# Design review: a minibinder against an Actinomycetes UBP-type domain-containing protein

Target sequence: MTSGVPTSPNGSAPRCEHVDGLPSITPRSRGCTPCEVGGDGWTALRVCMTCGWVACSDDSPHRHARMHYQETDHPLAAAMDPGSTWRWCYVHERLV

Starting binder: SSLDLHVPAIYLDEDGNRVLAIAEAKTGNIYKIRFPKEAVETLEQWRKVIEEAKEKVKEIIEQQ

Folding the sequences together gives this model.
């Protein structure tokens, strides 16, 4: 028996140390370069807070931002959606 | 919609279940929905699951 029951957040998570000492970065591209090279689209973009690499989100077909994390160990990606200010930590698996 | 919900991540947990993380932009709250790995296999199935999950999160928020 399988279940997709949602759970809501509760309380404060432990502090994520990866937010300390982040460099100043500028997004290195306007789109997901691997997707553009392959002729594919994306749902949303993320920017790596360590180096500025821009790549597609986990709800995109190719999930290139996660691949960047897997290849570089850079733990934080920021939303690039207009009006969004959240960041995701791949190591701690939460918003920071 | 007045609720701005995003998907920061879709990943596998330590038990092998797929986790869909949904973020409420205004509050920073995150909602995690877990599915068995075999429940969703295609991109089209993922698109539908994400939309259904967002609707469930909206209902949870409205009940609070």
């Amino acid at each position: 028996m399988t279940s997709g029951v949602p759970t809501s957040p509760n309380g404060s998570a432990p502090r994520c140390e990866h937010v300390d000492g982040l460099p100043s970065i500028t997004p290195r591209s306007r789109g997901c370069t691997p997707c553009e090279v392959g002729g594919d689209g994306w749902t949303a973009l993320r920017v790596c807070m360590t180096c500025g690499w821009v790549a597609c989100s986990d709800d995109s077909p190719h999930r290139h931002a996660r691949m960047h994390y897997q290849e570089t160990d850079h733990p934080l990606a920021a939303a690039m959606d207009p009006g969004s200010t959240w960041r995701w930590c791949y190591v701690h698996e939460r918003l920071v | 919609s007045s609720l701005d919900l995003h998907v920061p991540a879709i990943y596998l947990d330590e038990d092998g279940n797929r986790v869909l993380a949904i973020a409420e932009a205004k509050t920073g709250n995150i909602y995690k929905i877990r599915f068995p790995k075999e429940a969703v296999e295609t991109l089209e199935q993922w698109r539908k699951v994400i939309e259904e999950a967002k609707e469930k999160v909206k209902e949870i928020i409205e009940q609070q």

All structures and binding outcomes here were predicted by computer, and none was measured.

## 1. I10V

Shortening the binder's I10, in its first strand, to valine was predicted to improve binding, and the mutation was kept. Both residues touched target D58 and D59 and hydrogen-bonded through their backbone to D58 and R63. The benefit may have come from a shift in pose: binder Y11 gained a hydrogen bond to target E93 and binder W46 reached D59, although some contacts with target D81 and W88 were lost.

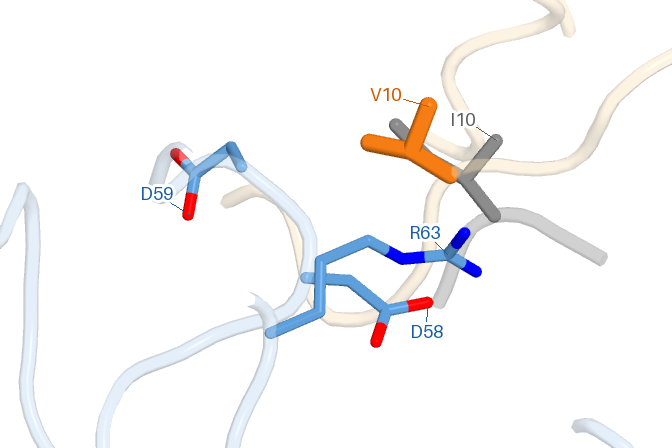
I10V, with the old side chain in gray, the new one in orange and target D58, D59 and R63 in blue. In every panel, a dashed line is a polar contact in that particular model; the discussion ignores those that don't recur across predictions.

## 2. A9S+I30V

This pair, in the binder's N-terminal loop and third strand, ranked far worse than the best design so far. S9 retained alanine's contact with target W88 and added a hydrogen bond to R66, while V30 sat more firmly against target W88 and L95. Losses at binder H6, P8 and V10 accompanied these gains, and neither mutation could be blamed alone.

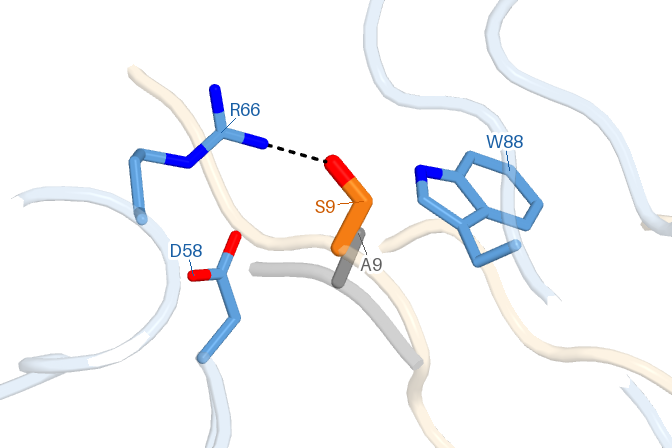
A9S beside target D58, R66 and W88.

## 3. P8W+A25W

Two tryptophans in the binder's loops were predicted to be very harmful. W8 kept proline's partners, target W86, W88 and L95, and extended to R46, A78 and A79. W25 met target G83, S84 and W86, where alanine had only grazed W86 and L95. The added bulk probably forced the accompanying shift in pose, in which binder H6 left W86 and Y11 lost its hydrogen bond to target E93.

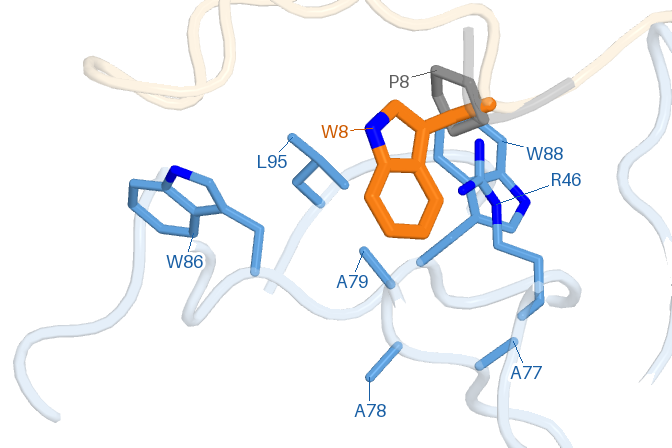
P8W among target R46, A77 to A79, W86, W88 and L95.

## 4. P8A

Alanine at loop position 8 made a much poorer predicted binder. It still touched target W86 and W88 but no longer reached L95, and the binder moved, losing the hydrogen bonds from its H6 and Y11. Proline's ring probably both filled this hydrophobic site and held the loop in shape.

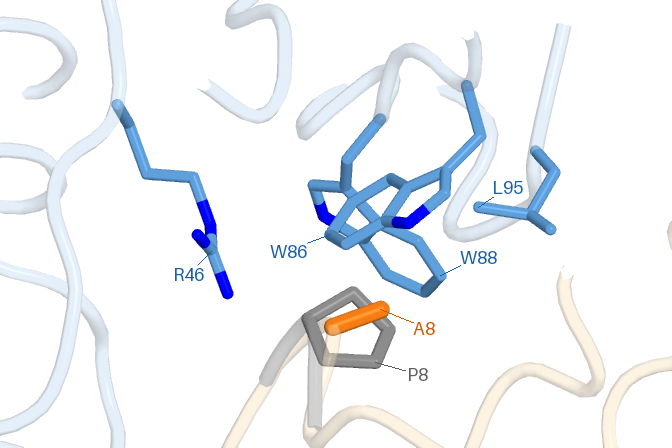
P8A with target R46, W86, W88 and L95.

## 5. H6R+P8F

The predicted effect of these two loop mutations was strongly negative. Binder H6 had rested on target W86 and hydrogen-bonded to it, whereas R6 bonded to the backbone of target D81 and P82. F8 kept W86 and L95 but traded W88 for A79, and the pose shifted. Each mutation thus gave up a target tryptophan, which may explain the decline.

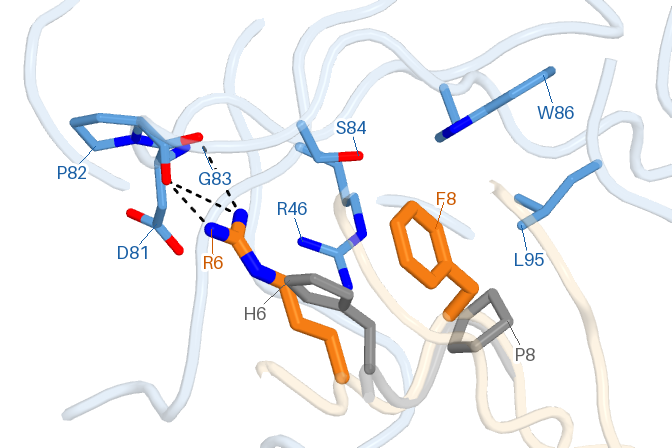
H6R+P8F near target R46, D81 to S84, W86 and L95.

## 6. A23I

Isoleucine at position 23, in the binder's second strand, was predicted to impair binding severely. It added target W86 to alanine's contact with L95. However, the pose changed: binder H6 lost its hydrogen bond to W86, P8 left L95 and V10 left target D59. A side chain branched so near the backbone may have fitted awkwardly here.

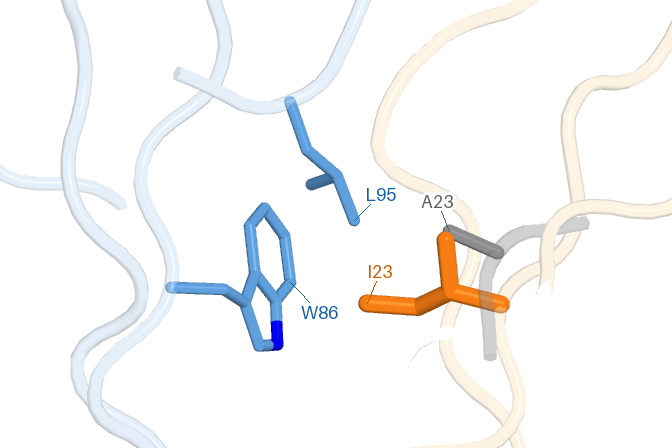
A23I next to target W86 and L95.

## 7. Y11R

With arginine replacing Y11 in the binder's first strand, the candidate ranked worse. Tyrosine had lain against target E93 and hydrogen-bonded to it, while arginine only brushed E93 and R63. No salt bridge formed despite the opposite charge of E93, suggesting that the ring's fit mattered more than charge.

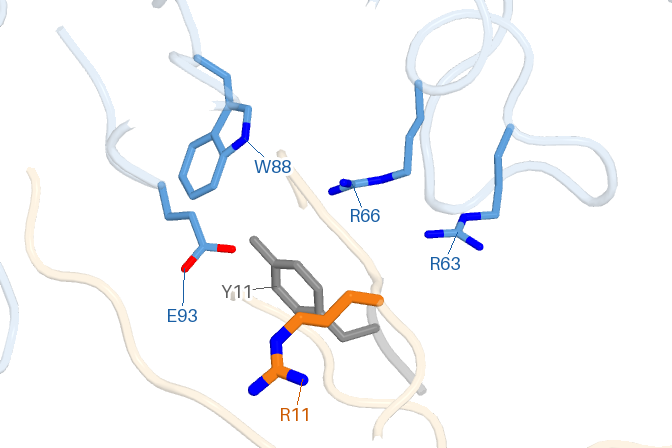
Y11R with target R63, R66, W88 and E93.

## 8. P8N+A9Q

Making both loop residues polar was predicted to be highly harmful. Binder P8 had covered target W86, W88 and L95, with A9 also against W88. The candidate could not be placed reliably, so its contacts were unknown. Amide side chains plausibly suited this hydrophobic patch poorly.

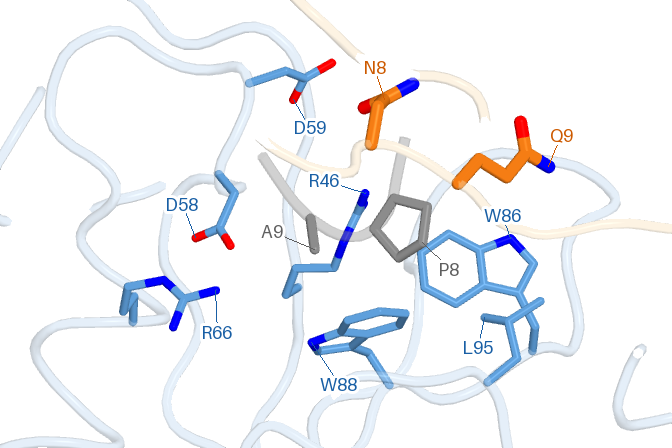
P8N+A9Q with target residues including R46, W86, W88 and L95.

## 9. A23S

Serine at position 23 of the second strand ranked far worse than the best design so far. It touched target L95 just as alanine had, so the contacts did not explain the result. One possibility is the cost of shielding a hydroxyl from water beside a leucine.

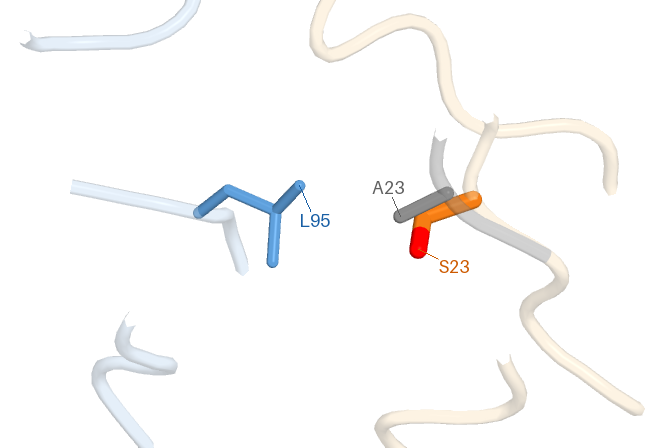
A23S beside target L95.

## 10. I50H

Histidine in place of I50, in the binder's helix, had a large negative predicted effect. It made fuller contact with target D59, which isoleucine had only skimmed, and no other contact changed. The contacts left this decline unexplained, though a polar ring may have fitted the binder's own fold less well.

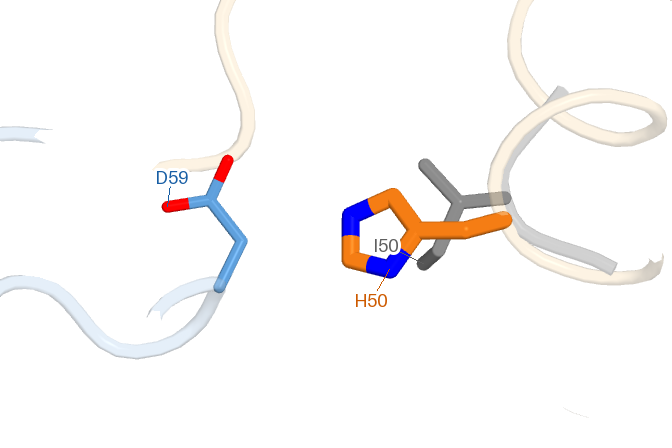
I50H near target D59, with the old binder laid onto the new pose.

## 11. P8E

Glutamate at loop position 8 was predicted to impair binding greatly. It formed a salt bridge with target R46 and stayed against W88 and L95, but lost W86. In the shifted pose, binder H6 also left W86 and Y11 lost its hydrogen bond to target E93. The new charge pair apparently could not replace proline's shape and rigidity.

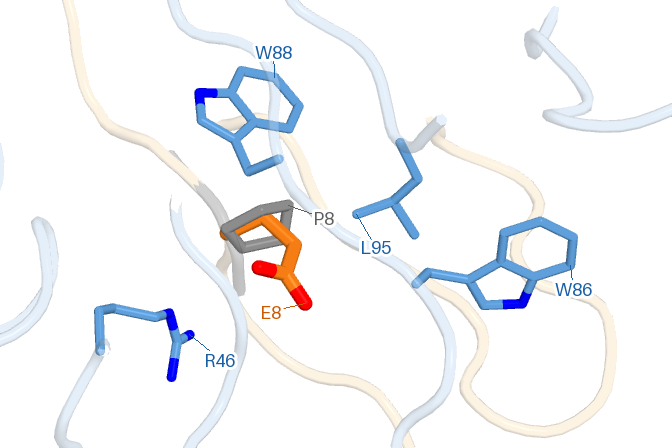
P8E among target R46, W86, W88 and L95.

## 12. A23L+K32R

These mutations in the second and third strands were together predicted to be helpful, giving a new best design so far. L23 leaned on target W86, whereas alanine had touched L95. R32 hydrogen-bonded to the backbone of target E93, where lysine had lacked a stable partner. Binder H6, A21 and I30 also gained contacts with target D81, W88 and L95, respectively.

Neither mutation was tested alone, so the credit belonged to the pair. The contacts lost with A23I were lost here too, so those losses alone could not account for that earlier result.

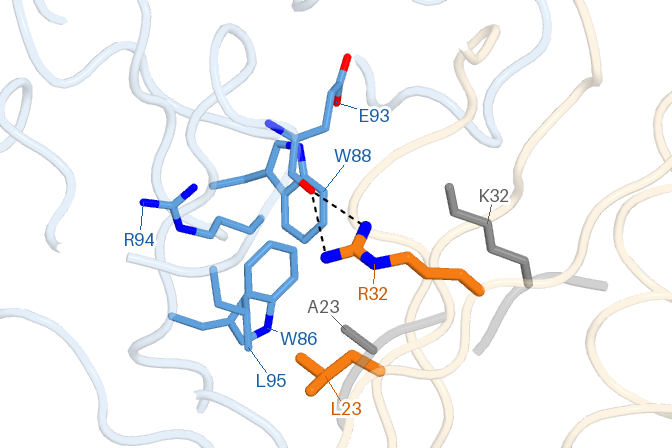
A23L+K32R with target W86, W88, E93, R94 and L95.

## 13. V7R+V10K

Two positive charges, in the loop and first strand, produced a far poorer predicted binder. Binder V7 and V10 had nestled against target D59 and D58, with their backbones bonded to R46, D58 and R63. No dependable pose emerged for the candidate. Long cationic side chains may have crowded this close approach or been repelled by the target's arginines.

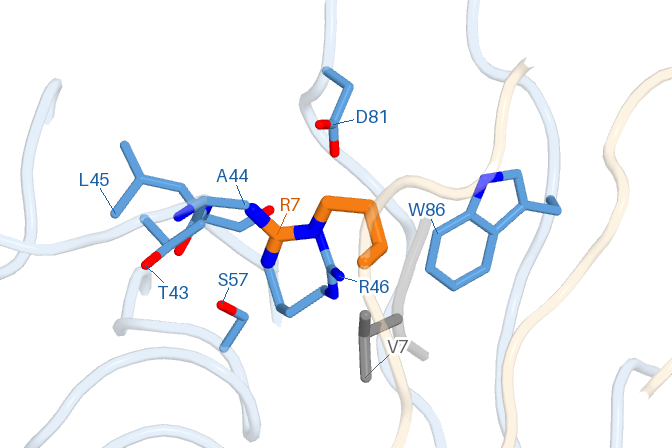
V7R laid onto the earlier design's pose, near target T43 to R46, S57, D81 and W86.

## 14. V10R+Y11H

Mutating these first-strand neighbours was predicted to be very harmful. Binder V10 had bonded through its backbone to target D58 and R63, and Y11 had rested on E93. The candidate's placement was too uncertain to assign contacts. A long, basic residue at position 10 was again a suspect, but was never tested separately.

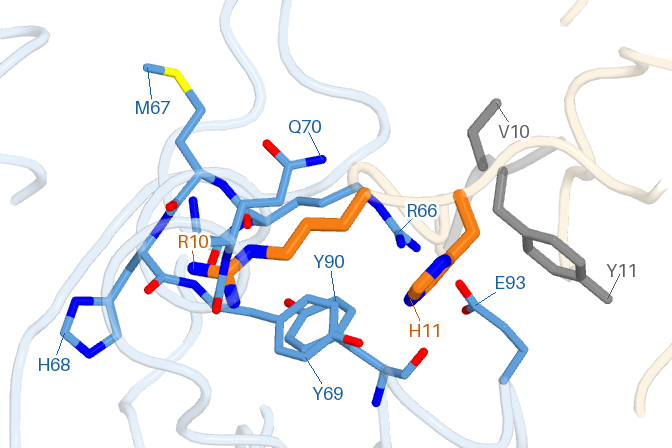
V10R+Y11H laid onto the earlier design's pose, near target A65 to Q70, Y90 and E93.

## 15. I30S

Serine at position 30 of the third strand ranked much worse. Isoleucine had pressed against target L95, whereas serine made only glancing contact with L95 and S3. Binder L23 picked up L95, while W46 lost its contact with target R63. Removing hydrophobic bulk beside L95 was the likely cost.

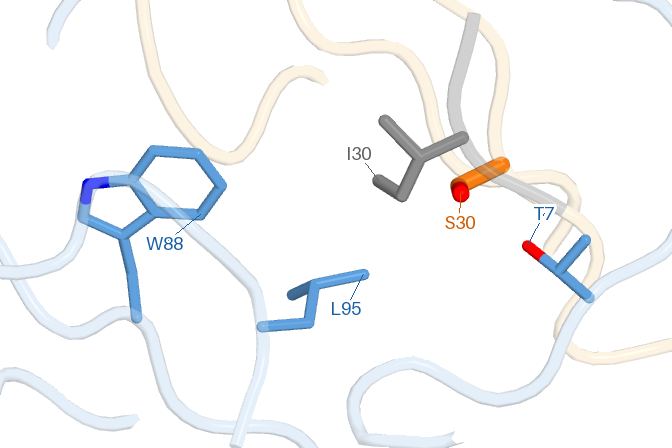
I30S with target T7, W88 and L95.

## 16. H6T+T27R

The predicted effect of this pair of loop mutations was negative. T6 scarcely reached target D81 and W86, both of which histidine had contacted, and position 27 had no lasting target partner before or after. Losing the histidine ring was the more plausible cause, despite new contacts at binder P8, V10 and Y11, although the mutations were not separated.

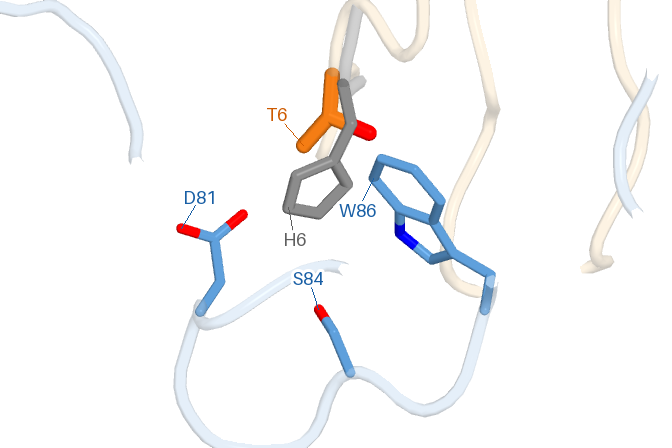
H6T beside target D81, S84 and W86.

## 17. D4R+W46H

This candidate, mutated in the N-terminal loop and the helix, ranked better and became the best design so far. Binder W46 had hydrogen-bonded to the backbone of target S60 and touched R63. H46 instead bonded to R63 and the backbone of D58, so a smaller polar ring may have suited this polar loop.

Position 4 made no stable target contact in either form, but its charge reversal could have contributed. Binder R18 also came near target R63, a potentially repulsive pairing.

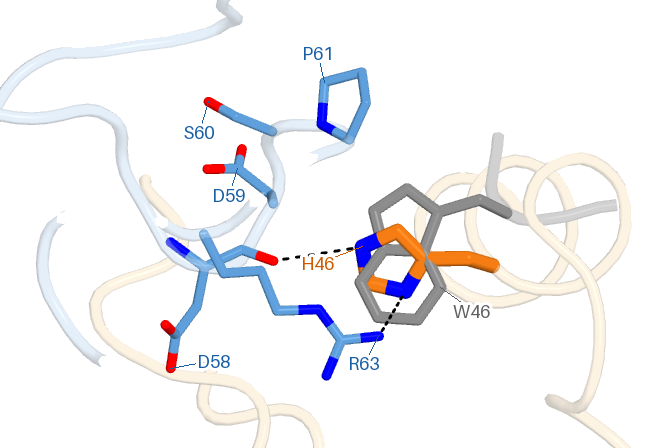
W46H with target D58 to P61 and R63.

## 18. Y11L+R18E

These mutations in the first and second strands were predicted to impair binding sharply. Binder Y11 had lain against target E93, and R18 had been near target R63. Glutamate could in principle have relieved that repulsion, but the candidate had no reliable pose. Either the missing aromatic ring or the reversed charge may have been responsible.

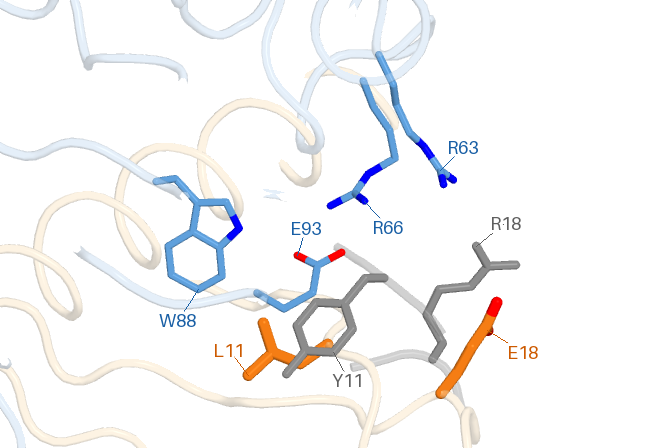
Y11L+R18E laid onto the earlier design's pose, with target R63, R66, W88 and E93.

## The final design and what the predictions favored

Candidate 17 was the best overall. It carried D4R+I10V+A23L+K32R+W46H, ranked far better than the start and had a confidently predicted interface.

Final sequence: SSLRLHVPAVYLDEDGNRVLAILEAKTGNIYRIRFPKEAVETLEQHRKVIEEAKEKVKEIIEQQ

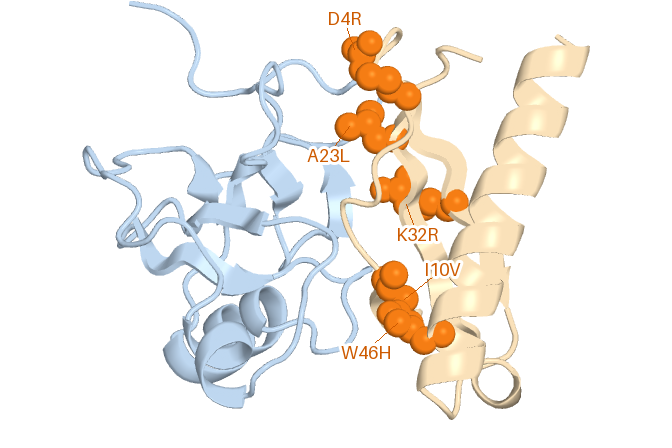
The final complex, with the target in pale blue, the binder in pale orange and side chains that differ from the start as orange spheres.

The predictions favored closely fitted nonpolar residues over target W86, W88 and L95, supplied by binder P8, A9, A21, L23 and I30, with the H6 ring beside target D81 and W86. Every candidate that replaced P8 ranked far worse, even when it added contacts. Position 23 was selective: leucine was favored together with R32, whereas isoleucine and serine alone were not.

Around target R46 and the D58 to R63 loop, the predictions favored compact valines at binder positions 7 and 10, hydrogen-bonding through their backbones. The binder's helix added L43 against target P61, I50 against D59 and the hydrogen bonds of H46, which arrived together with R4. Target E93 was best served by the binder's Y11 ring and an R32 hydrogen bond to its backbone.

On these predictions, the changes to avoid were replacing P8 or Y11, putting polar residues against the hydrophobic patch or histidine at position 50, and, judging from paired mutations only, placing long basic side chains at positions 7 and 10.